# Antibody replacements at the surface of protein S100-G

The target is mammalian protein S100-G: MSAKKSPEEMKSIFQKYAAKEGDPNQLSKEELKLLIQSEFPSLLKASSTLDNLFKELDKNGDGEVSYEEFEVFFKKLSQ

The starting antibody Fv, numbered sequentially along each chain: VH: QVQLQQPGAELVKPGASVKLSCKASGYTSTDDIVHWVKQRPGHGLEWIGEIDLDDGETNYNEKIQKKATLTADKSSSTAFMQLSSLTSEDSAVYYCARQSYGGHQEVWGAGTTVTVSS VL: DILLTQSPAILSVSPGERVSFSCRASQSANMFLHWYQQRTNGSPRLLIKYADFRQSGIPSRFSGSGSGTDFTLSINSVESEDIANYYCQQVLSETLTFGSGTKLEIK

Modelled complex:
Amino acid sequence: MSAKKSPEEMKSIFQKYAAKEGDPNQLSKEELKLLIQSEFPSLLKASSTLDNLFKELDKNGDGEVSYEEFEVFFKKLSQ
Amino acid sequence: QVQLQQPGAELVKPGASVKLSCKASGYTSTDDIVHWVKQRPGHGLEWIGEIDLDDGETNYNEKIQKKATLTADKSSSTAFMQLSSLTSEDSAVYYCARQSYGGHQEVWGAGTTVTVSS
Amino acid sequence: DILLTQSPAILSVSPGERVSFSCRASQSANMFLHWYQQRTNGSPRLLIKYADFRQSGIPSRFSGSGSGTDFTLSINSVESEDIANYYCQQVLSETLTFGSGTKLEIK
């Protein structure tokens, strides 16, 4: 349960999950799900909300989430 | 542009069932989630449940008496809600809502007014 | 489940005034709080997602803030078309819930 994270820590966390499959500079929906479940255990229970969060973060609609797209929400999650 | 079509009104007798439809028109995606929301006259909004149009998985509001059964027809982009064993407490407007793919504006139907009257 | 308490039930303001709507959660909703507008005889309209992300097509006079248990929707200069009921919704738990609503009236 981390409180605040530095920009370096946030990028490291992003890269950890993005590197599991596919492009290591992008998060898939499944990598995002794993990231949230692992870094914020028991936080998000609504499956529809995870789907909508991914769609919100994927601003260009390419099915992946870049670090820049992710950073805003991750800061909020860490409040 | 996506629009959700709902029938405007249903008049039903106590004890009966009704099946409400929510048909998407325009661009659609089969991986969208459809939510159903109840609003009794003079009351606020109450979430009933949701259904995933892709695999038919459902999730219902556990705090209310289960009156609803959610189903979907993926090929026609239509979600359905069957309300059973109707009483006067079920008289309400029933909305459906879904988010378009890409995280853009959420879309709501105009609602179906269900009136349960003897 | 997370209970949402909206206060007051009615806000009455003059055109051009700033108004704030309060939504308090019974336990932390983190950032997972949305705001809706519903005009008389209309469908709900999503204004704000995730506490402060204003949706496309929503006027810039609307803004959201807060996290955890205390959330605020603000209109910095109320216009007559803003007469409506306003609802918060939490989307964190398996059962999604709406607040009881606040009615905005214009004097």

All structures and binding outcomes here are computed predictions, not laboratory measurements.

## Step 1: VL 53, 92 and 93

VL Phe53 to Trp in CDR-L2 is combined with VL Leu92 to Ala and VL Ser93 to Asp in CDR-L3. Phe53 rests against target Val72, Phe73 and Lys76. Leu92 contacts target Leu43 and Leu44 and forms backbone hydrogen bonds with target Lys45 and Ala46, which Ser93 only brushes.

Predicted affinity increases, and this becomes the working design. Ala92 keeps the backbone bonds, Asp93 remains a light contact, and Trp53 only grazes target Glu56. VL Phe32 gains target Leu43, while VL Asn30 loses a hydrogen bond to target Leu77. The smaller alanine may let CDR-L1 settle differently, though the combination obscures each replacement's share.

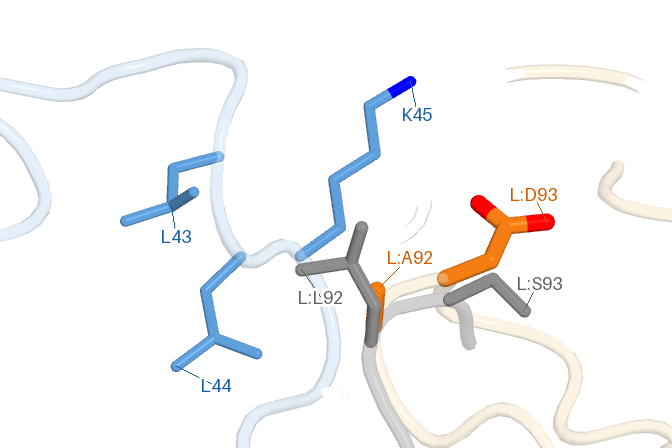
VL Leu92 to Ala and Ser93 to Asp beside target Leu43, Leu44 and Lys45, with old side chains gray, new ones orange and target residues blue. These views use one predicted model apiece and draw its polar contacts as dashes; only those that persist from model to model count as bonds in the text.

## Step 2: VH 99

VH Gln99 to Asn shortens a CDR-H3 side chain that lies against target Asn52 and hydrogen bonds to target Glu56.

The replacement is predicted to be beneficial and is carried forward. Asn99 makes only faint contact with Asn52 and loses the bond to Glu56, so the contacts do not explain the gain.

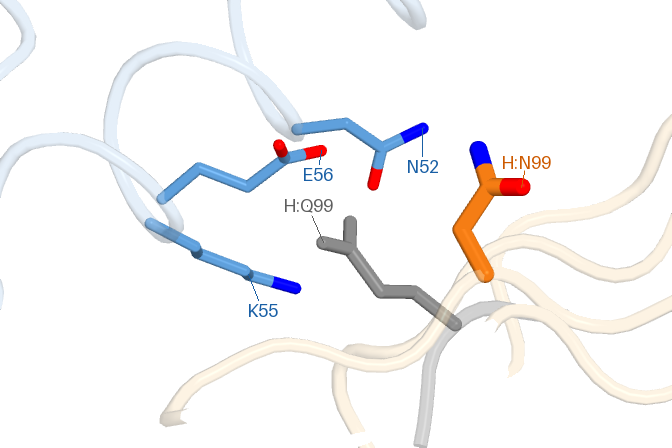
VH Gln99 to Asn with target Asn52, Lys55 and Glu56.

## Step 3: VH 32, VL 30 and 32

VH Asp32 to Ala in CDR-H1 accompanies VL Asn30 to Met and VL Phe32 to Val in CDR-L1. Asp32 forms a salt bridge with target Lys55. Asn30 contacts target Leu43 and hydrogen bonds to the backbone of target Ser42 and Leu43. Phe32 sits among target Leu43, Leu44, Thr49 and Phe73.

This variant is expected to be a far weaker binder and is set aside. No reliable binding arrangement emerges. Losing a charge, an amide and an aromatic ring together probably removes too much support.

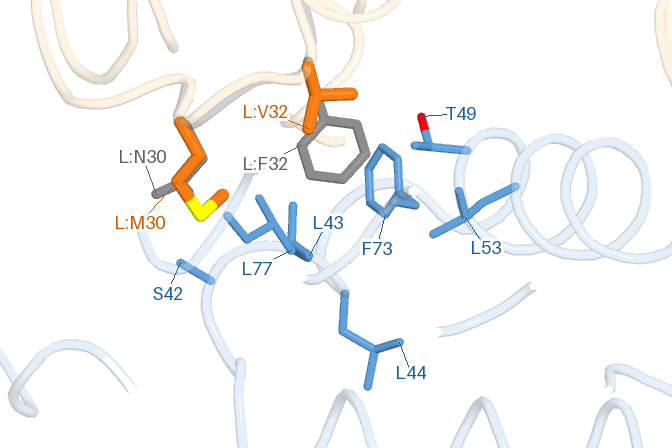
VL Phe32 to Val and Asn30 to Met near target Ser42, Leu43, Leu44, Thr49 and Phe73.

## Step 4: VH 100, VL 92 and 94

The replacements are VH Ser100 to Asn in CDR-H3, and VL Ala92 to Leu and VL Glu94 to Pro in CDR-L3. Ser100 skims target Glu56, Ala92 makes its backbone bonds to target Lys45 and Ala46, and Glu94 leans on Lys45.

Predicted affinity decreases sharply, so the working design stands. Asn100 has no lasting contact. Pro94 still meets Lys45 and Leu92 reaches target Leu43, but the backbone bonds at VL 92 disappear. So do the links from VH Asp32 to target Lys55, VH Glu50 to target Ser48 and VL Asn30 to target Ser42. The combination may shift the antibody, at a cost that new contacts with target Glu56 and Leu77 cannot repay.

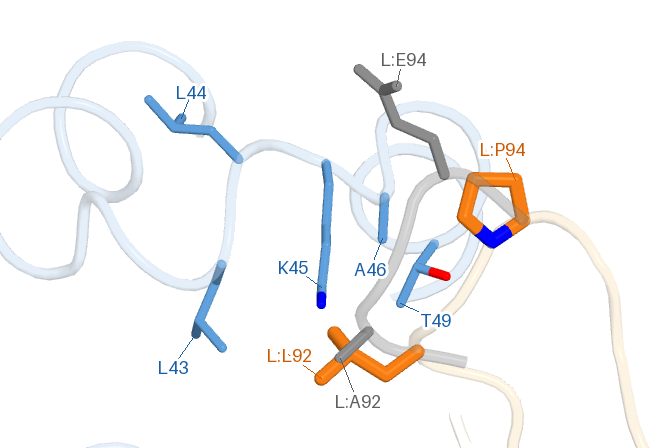
VL Ala92 to Leu and Glu94 to Pro beside target Leu43, Leu44, Lys45 and Ala46.

## Step 5: VL 55

VL Gln55 to Glu adds a negative charge in CDR-L2, at a residue with no persistent target contact.

The change is predicted to be neutral and is not kept. Glu55 also stays clear of the target, so its charge probably finds no partner there. VL Trp53 picks up target Lys76 without evident benefit.

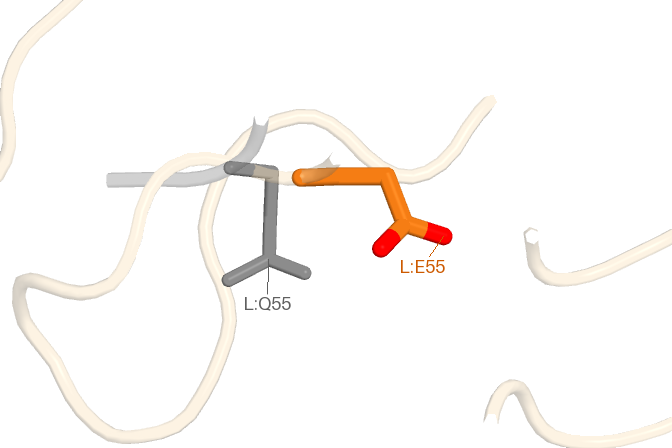
VL Gln55 to Glu, with no target residue close enough to draw.

## Step 6: VH 100

VH Ser100 to Gln lengthens the CDR-H3 residue that just reaches target Glu56.

Predicted affinity is essentially unchanged, and serine stays. Gln100 makes no sustained contact, suggesting that the light touch on Glu56 contributes little.

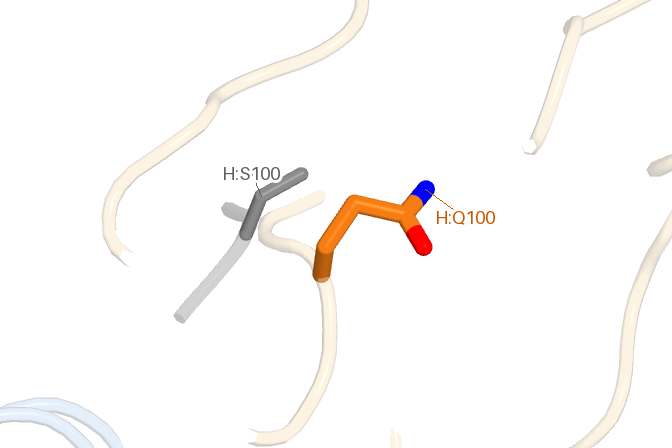
VH Ser100 to Gln, with no target residue near enough to show.

## Step 7: VH 31, VL 32 and 53

This step combines VH Asp31 to Glu in CDR-H1, VL Phe32 to Trp and VL Trp53 to Arg. Asp31 holds target Lys55 through a salt bridge and a backbone hydrogen bond. Phe32 contacts target Leu43, Leu44, Thr49 and Phe73, and Trp53 grazes target Glu56.

Together they are predicted to weaken binding greatly and are dropped. Glu31 keeps only the backbone bond. Trp32 hydrogen bonds to the Leu43 backbone and contacts target Leu44, Thr49 and Leu53, but leaves Phe73. Arg53 meets Phe73 and forms a salt bridge with Glu56. VL Asn30, Met31 and Tyr50 all lose contacts, perhaps because the larger ring at VL 32 crowds them, although its effect is not isolated.

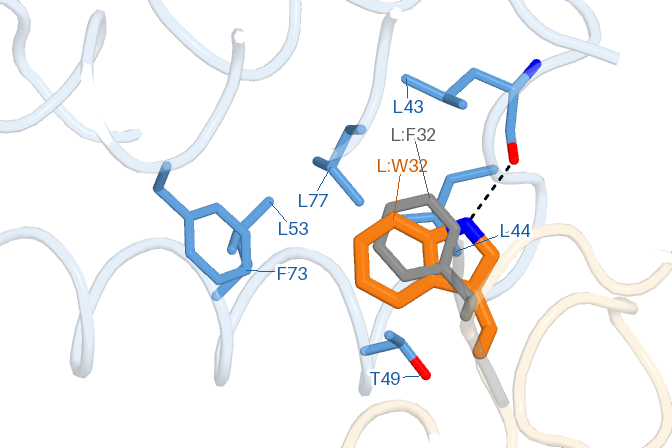
VL Phe32 to Trp among target Leu43, Leu44, Thr49, Leu53, Phe73 and Leu77.

## Step 8: VL 93

VL Asp93 to Thr removes a negative charge from a residue in slight contact with target Lys45 and Ala46.

Threonine is predicted to be deleterious, so aspartate remains. Thr93 touches the same residues just as lightly, but VL Asn30 loses its bonds to target Ser42 and Leu43, and VL Met31 loses Leu43. Aspartate may help position the neighboring loops, or be attracted to the positive charge of Lys45.

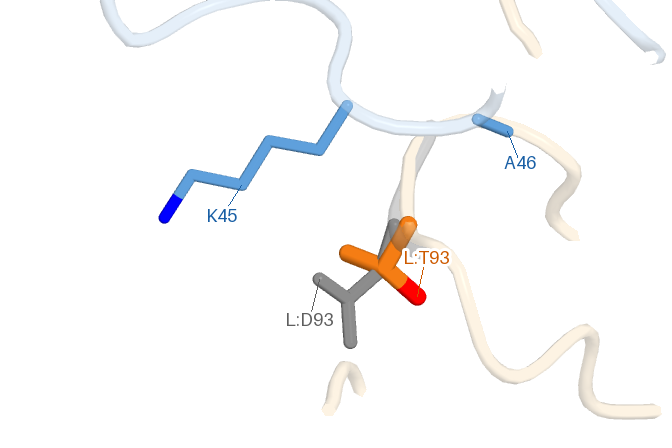
VL Asp93 to Thr next to target Lys45 and Ala46.

## Step 9: VH 99, VL 32 and 91

VH Asn99 to Thr joins VL Phe32 to Tyr and, in CDR-L3, VL Val91 to Leu. Asn99 brushes target Asn52, and Phe32 occupies the largely hydrophobic patch around target Leu44. Val91 rests on target Thr49 and hydrogen bonds to it through its own backbone.

A large decrease in affinity is predicted, and none of these is retained. The model cannot place the antibody with confidence. Both VL replacements add bulk near Thr49, so crowding is one possible cause.

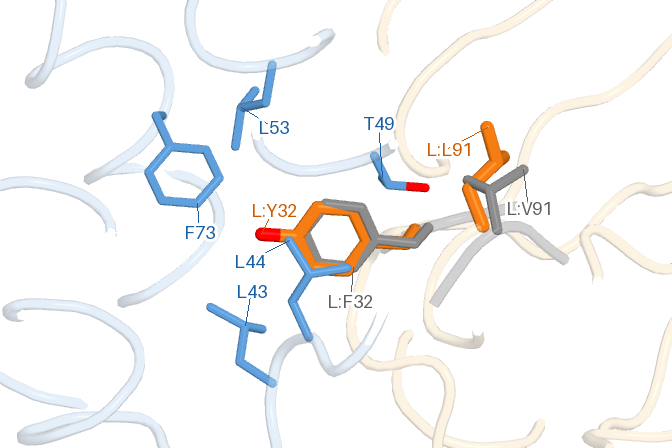
VL Phe32 to Tyr and Val91 to Leu with target Leu43, Leu44, Thr49, Leu53 and Phe73.

## Step 10: VH 104, VL 94 and 95

VH His104 to Lys in CDR-H3 comes with VL Glu94 to Tyr and VL Thr95 to Pro in CDR-L3. Only Glu94 has a steady target contact, against Lys45.

The set is predicted to strengthen binding and enters the working design. Tyr94 lies against target Ala46 and hydrogen bonds to target Ser47 and Ser48, including the Ser48 backbone. VL Asp93 now leans on Lys45, while VH Tyr101 loses target Lys55. Lys104 only grazes target Lys59, and Pro95 has no stable contact. Tyrosine's ring and hydroxyl plausibly suit these small target residues, and proline may stiffen the loop, but their contributions cannot be separated.

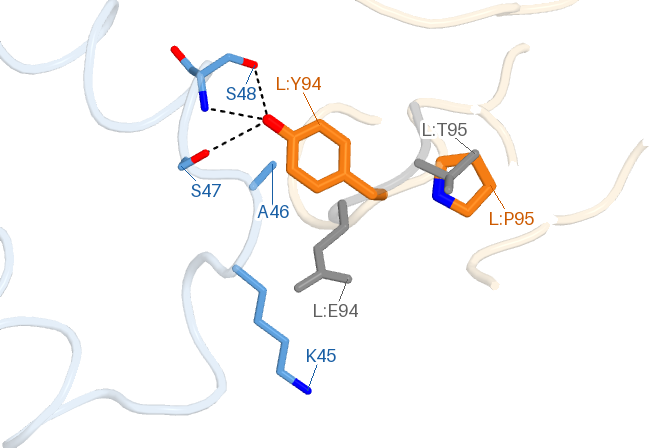
VL Glu94 to Tyr and Thr95 to Pro alongside target Lys45, Ala46, Ser47 and Ser48.

## Step 11: VH 52, VL 92 and 93

VH Asp52 to His in CDR-H2 is tried with VL Ala92 to Leu and VL Asp93 to Ser. Asp52 has no regular target contact, Ala92 bonds to the backbone of target Lys45 and Ala46, and Asp93 rests on Lys45.

The result is expected to be a weaker binder and is not adopted. His52 contacts target Ser48 and hydrogen bonds to target Asp51. Leu92 adds target Leu43 and Leu44 while keeping its backbone bonds, and Ser93 still meets Lys45. However, VL Asn30 trades its bonds to target Ser42 and Leu43 for a bond to target Leu77, and VL Met31 loses Leu43. This CDR-L1 shift may outweigh the additions.

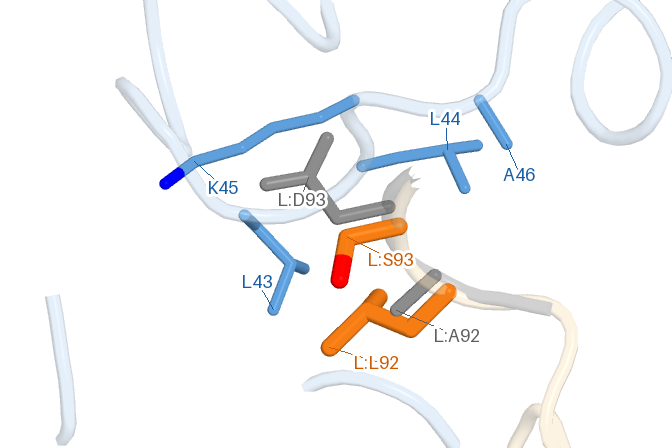
VL Ala92 to Leu and Asp93 to Ser near target Leu43, Leu44, Lys45 and Ala46.

## Step 12: VH 50, VL 93 and 94

The replacements are VH Glu50 to Tyr in CDR-H2, VL Asp93 to Asn and VL Tyr94 to Ile. Glu50 hydrogen bonds to target Ser48, Asp93 contacts target Lys45, and Tyr94 engages target Ala46, Ser47 and Ser48.

They are predicted to be strongly deleterious, leaving the working design as it is. No trustworthy complex is obtained. Isoleucine cannot reproduce tyrosine's side-chain hydrogen bonds, and altering Glu50 as well may deprive Ser48 of its partners on both chains.

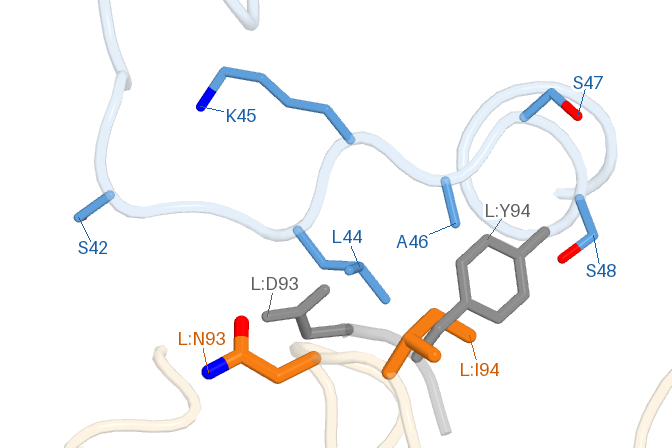
VL Tyr94 to Ile and Asp93 to Asn beside target Lys45, Ala46, Ser47 and Ser48.

## Step 13: VL 30, 32 and 96

VL Asn30 to Lys and VL Phe32 to Tyr are combined with VL Leu96 to His in CDR-L3. Asn30 bonds to the backbone of target Ser42 and Leu43. Phe32 contacts target Leu43, Leu44, Thr49, Leu53 and Phe73, while Leu96 skims target Ala46.

Predicted affinity falls steeply, and the variant is discarded. Its placement on the target is uncertain. Lysine may fit poorly where the short amide bonded, and a tyrosine hydroxyl could be costly to bury among hydrophobic residues.

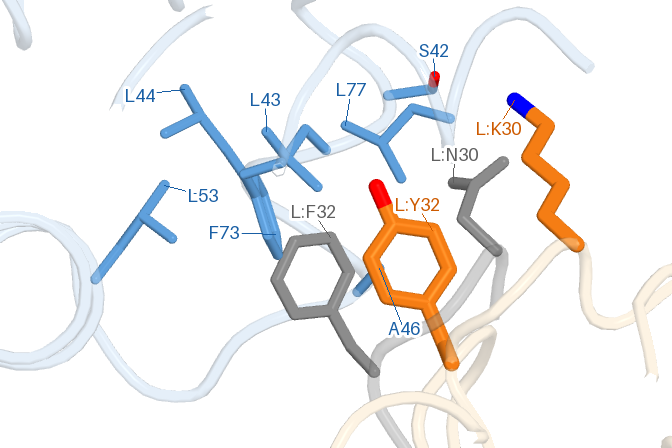
VL Phe32 to Tyr and Asn30 to Lys near target Ser42, Leu43, Leu44, Leu53 and Phe73.

## Step 14: VL 49

VL Lys49 to Trp alters a framework residue that lies against target Glu56 and forms a salt bridge with it.

This is predicted to weaken binding, so lysine stays. Trp49 still contacts Glu56 but cannot pair with its charge. VL Tyr50 loses its hydrogen bond to Glu56 and its contact with target Phe73, and VL Met31 loses target Leu43, although VL Trp53 gains target Lys76. Lysine probably both complements Glu56 and leaves room for Tyr50.

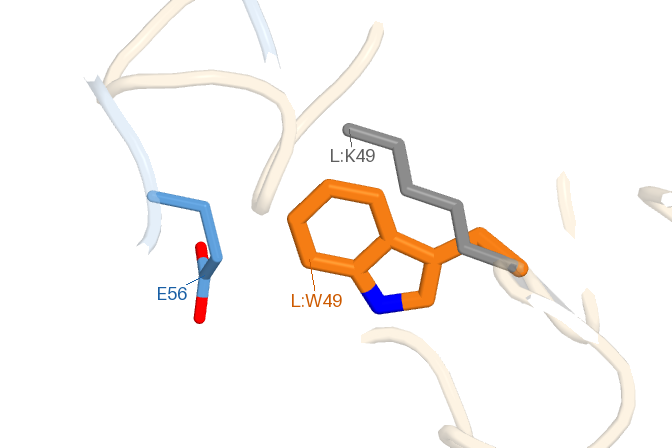
VL Lys49 to Trp facing target Glu56.

## Step 15: VL 92

VL Ala92 to Leu is made alone, at the residue whose backbone bonds to target Lys45 and Ala46.

Predicted affinity decreases, and alanine is kept. Leu92 preserves those bonds and adds contact with target Leu43 and Leu44, while VL Phe32 gains target Leu77 and VL Tyr94 bonds to the backbone of target Ser47. Yet VL Asn30 loses its bonds to target Ser42 and Leu43, and VL Met31 loses Leu43. Leucine appears to compete with CDR-L1 for this part of the target, consistent with steps 1, 4 and 11.

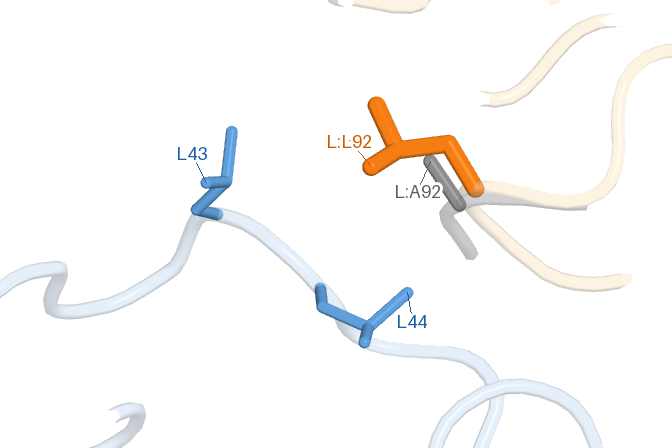
VL Ala92 to Leu against target Leu43 and Leu44.

## The final design

The best design comes from step 10 and carries VH Asn99 and Lys104, with VL Trp53, Ala92, Asp93, Tyr94 and Pro95. It is expected to be a far stronger binder than the start, with moderate confidence in the predicted interface.

Its sequence is: VH: QVQLQQPGAELVKPGASVKLSCKASGYTSTDDIVHWVKQRPGHGLEWIGEIDLDDGETNYNEKIQKKATLTADKSSSTAFMQLSSLTSEDSAVYYCARNSYGGKQEVWGAGTTVTVSS VL: DILLTQSPAILSVSPGERVSFSCRASQSANMFLHWYQQRTNGSPRLLIKYADWRQSGIPSRFSGSGSGTDFTLSINSVESEDIANYYCQQVADYPLTFGSGTKLEIK

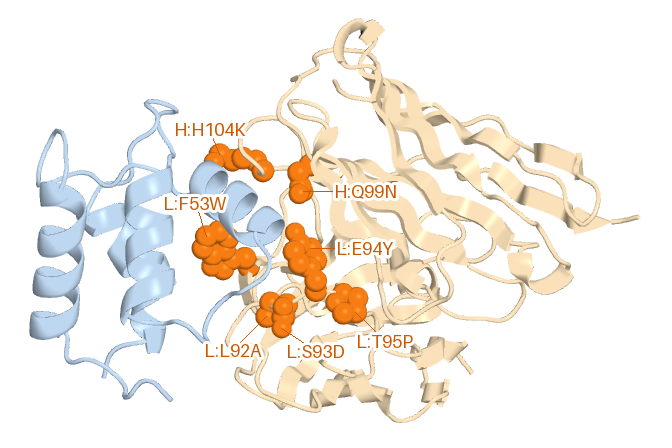
The whole final complex, with the target pale blue, the binder pale orange and side chains that differ from the start as orange spheres.

## What the predictions favor

VL carries most of the modelled interface. Methionine at VL 31, phenylalanine at VL 32 and tyrosine at VL 50 cover the hydrophobic surface around target Leu43, Leu44, Leu53 and Phe73. Smaller, larger and more polar residues at VL 32 all accompany large predicted losses, though always alongside other replacements.

Along target Ser42 to Thr49, the predictions favor hydrogen bonding and a close fit. That means a short amide at VL 30, valine at VL 91, a small alanine at VL 92 and aspartate at VL 93. Tyrosine at VL 94, introduced with VL Pro95 and VH Lys104, joins VH Glu50 in bonding to target Ser48.

Charged target residues meet opposite charges: Glu56 pairs with VL Lys49, Lys55 with VH Asp31, and Lys76 with VL Asp52. Of these, only VL 49 is tested alone. Near target Asn52, asparagine is favored over glutamine at VH 99, while the single replacements at VL 55 and VH 100 make little difference.

The predictions argue against leucine at VL 92, threonine at VL 93 and tryptophan at VL 49. Added contact is a poor trade when it comes with a loosening of CDR-L1's hold on target Leu43.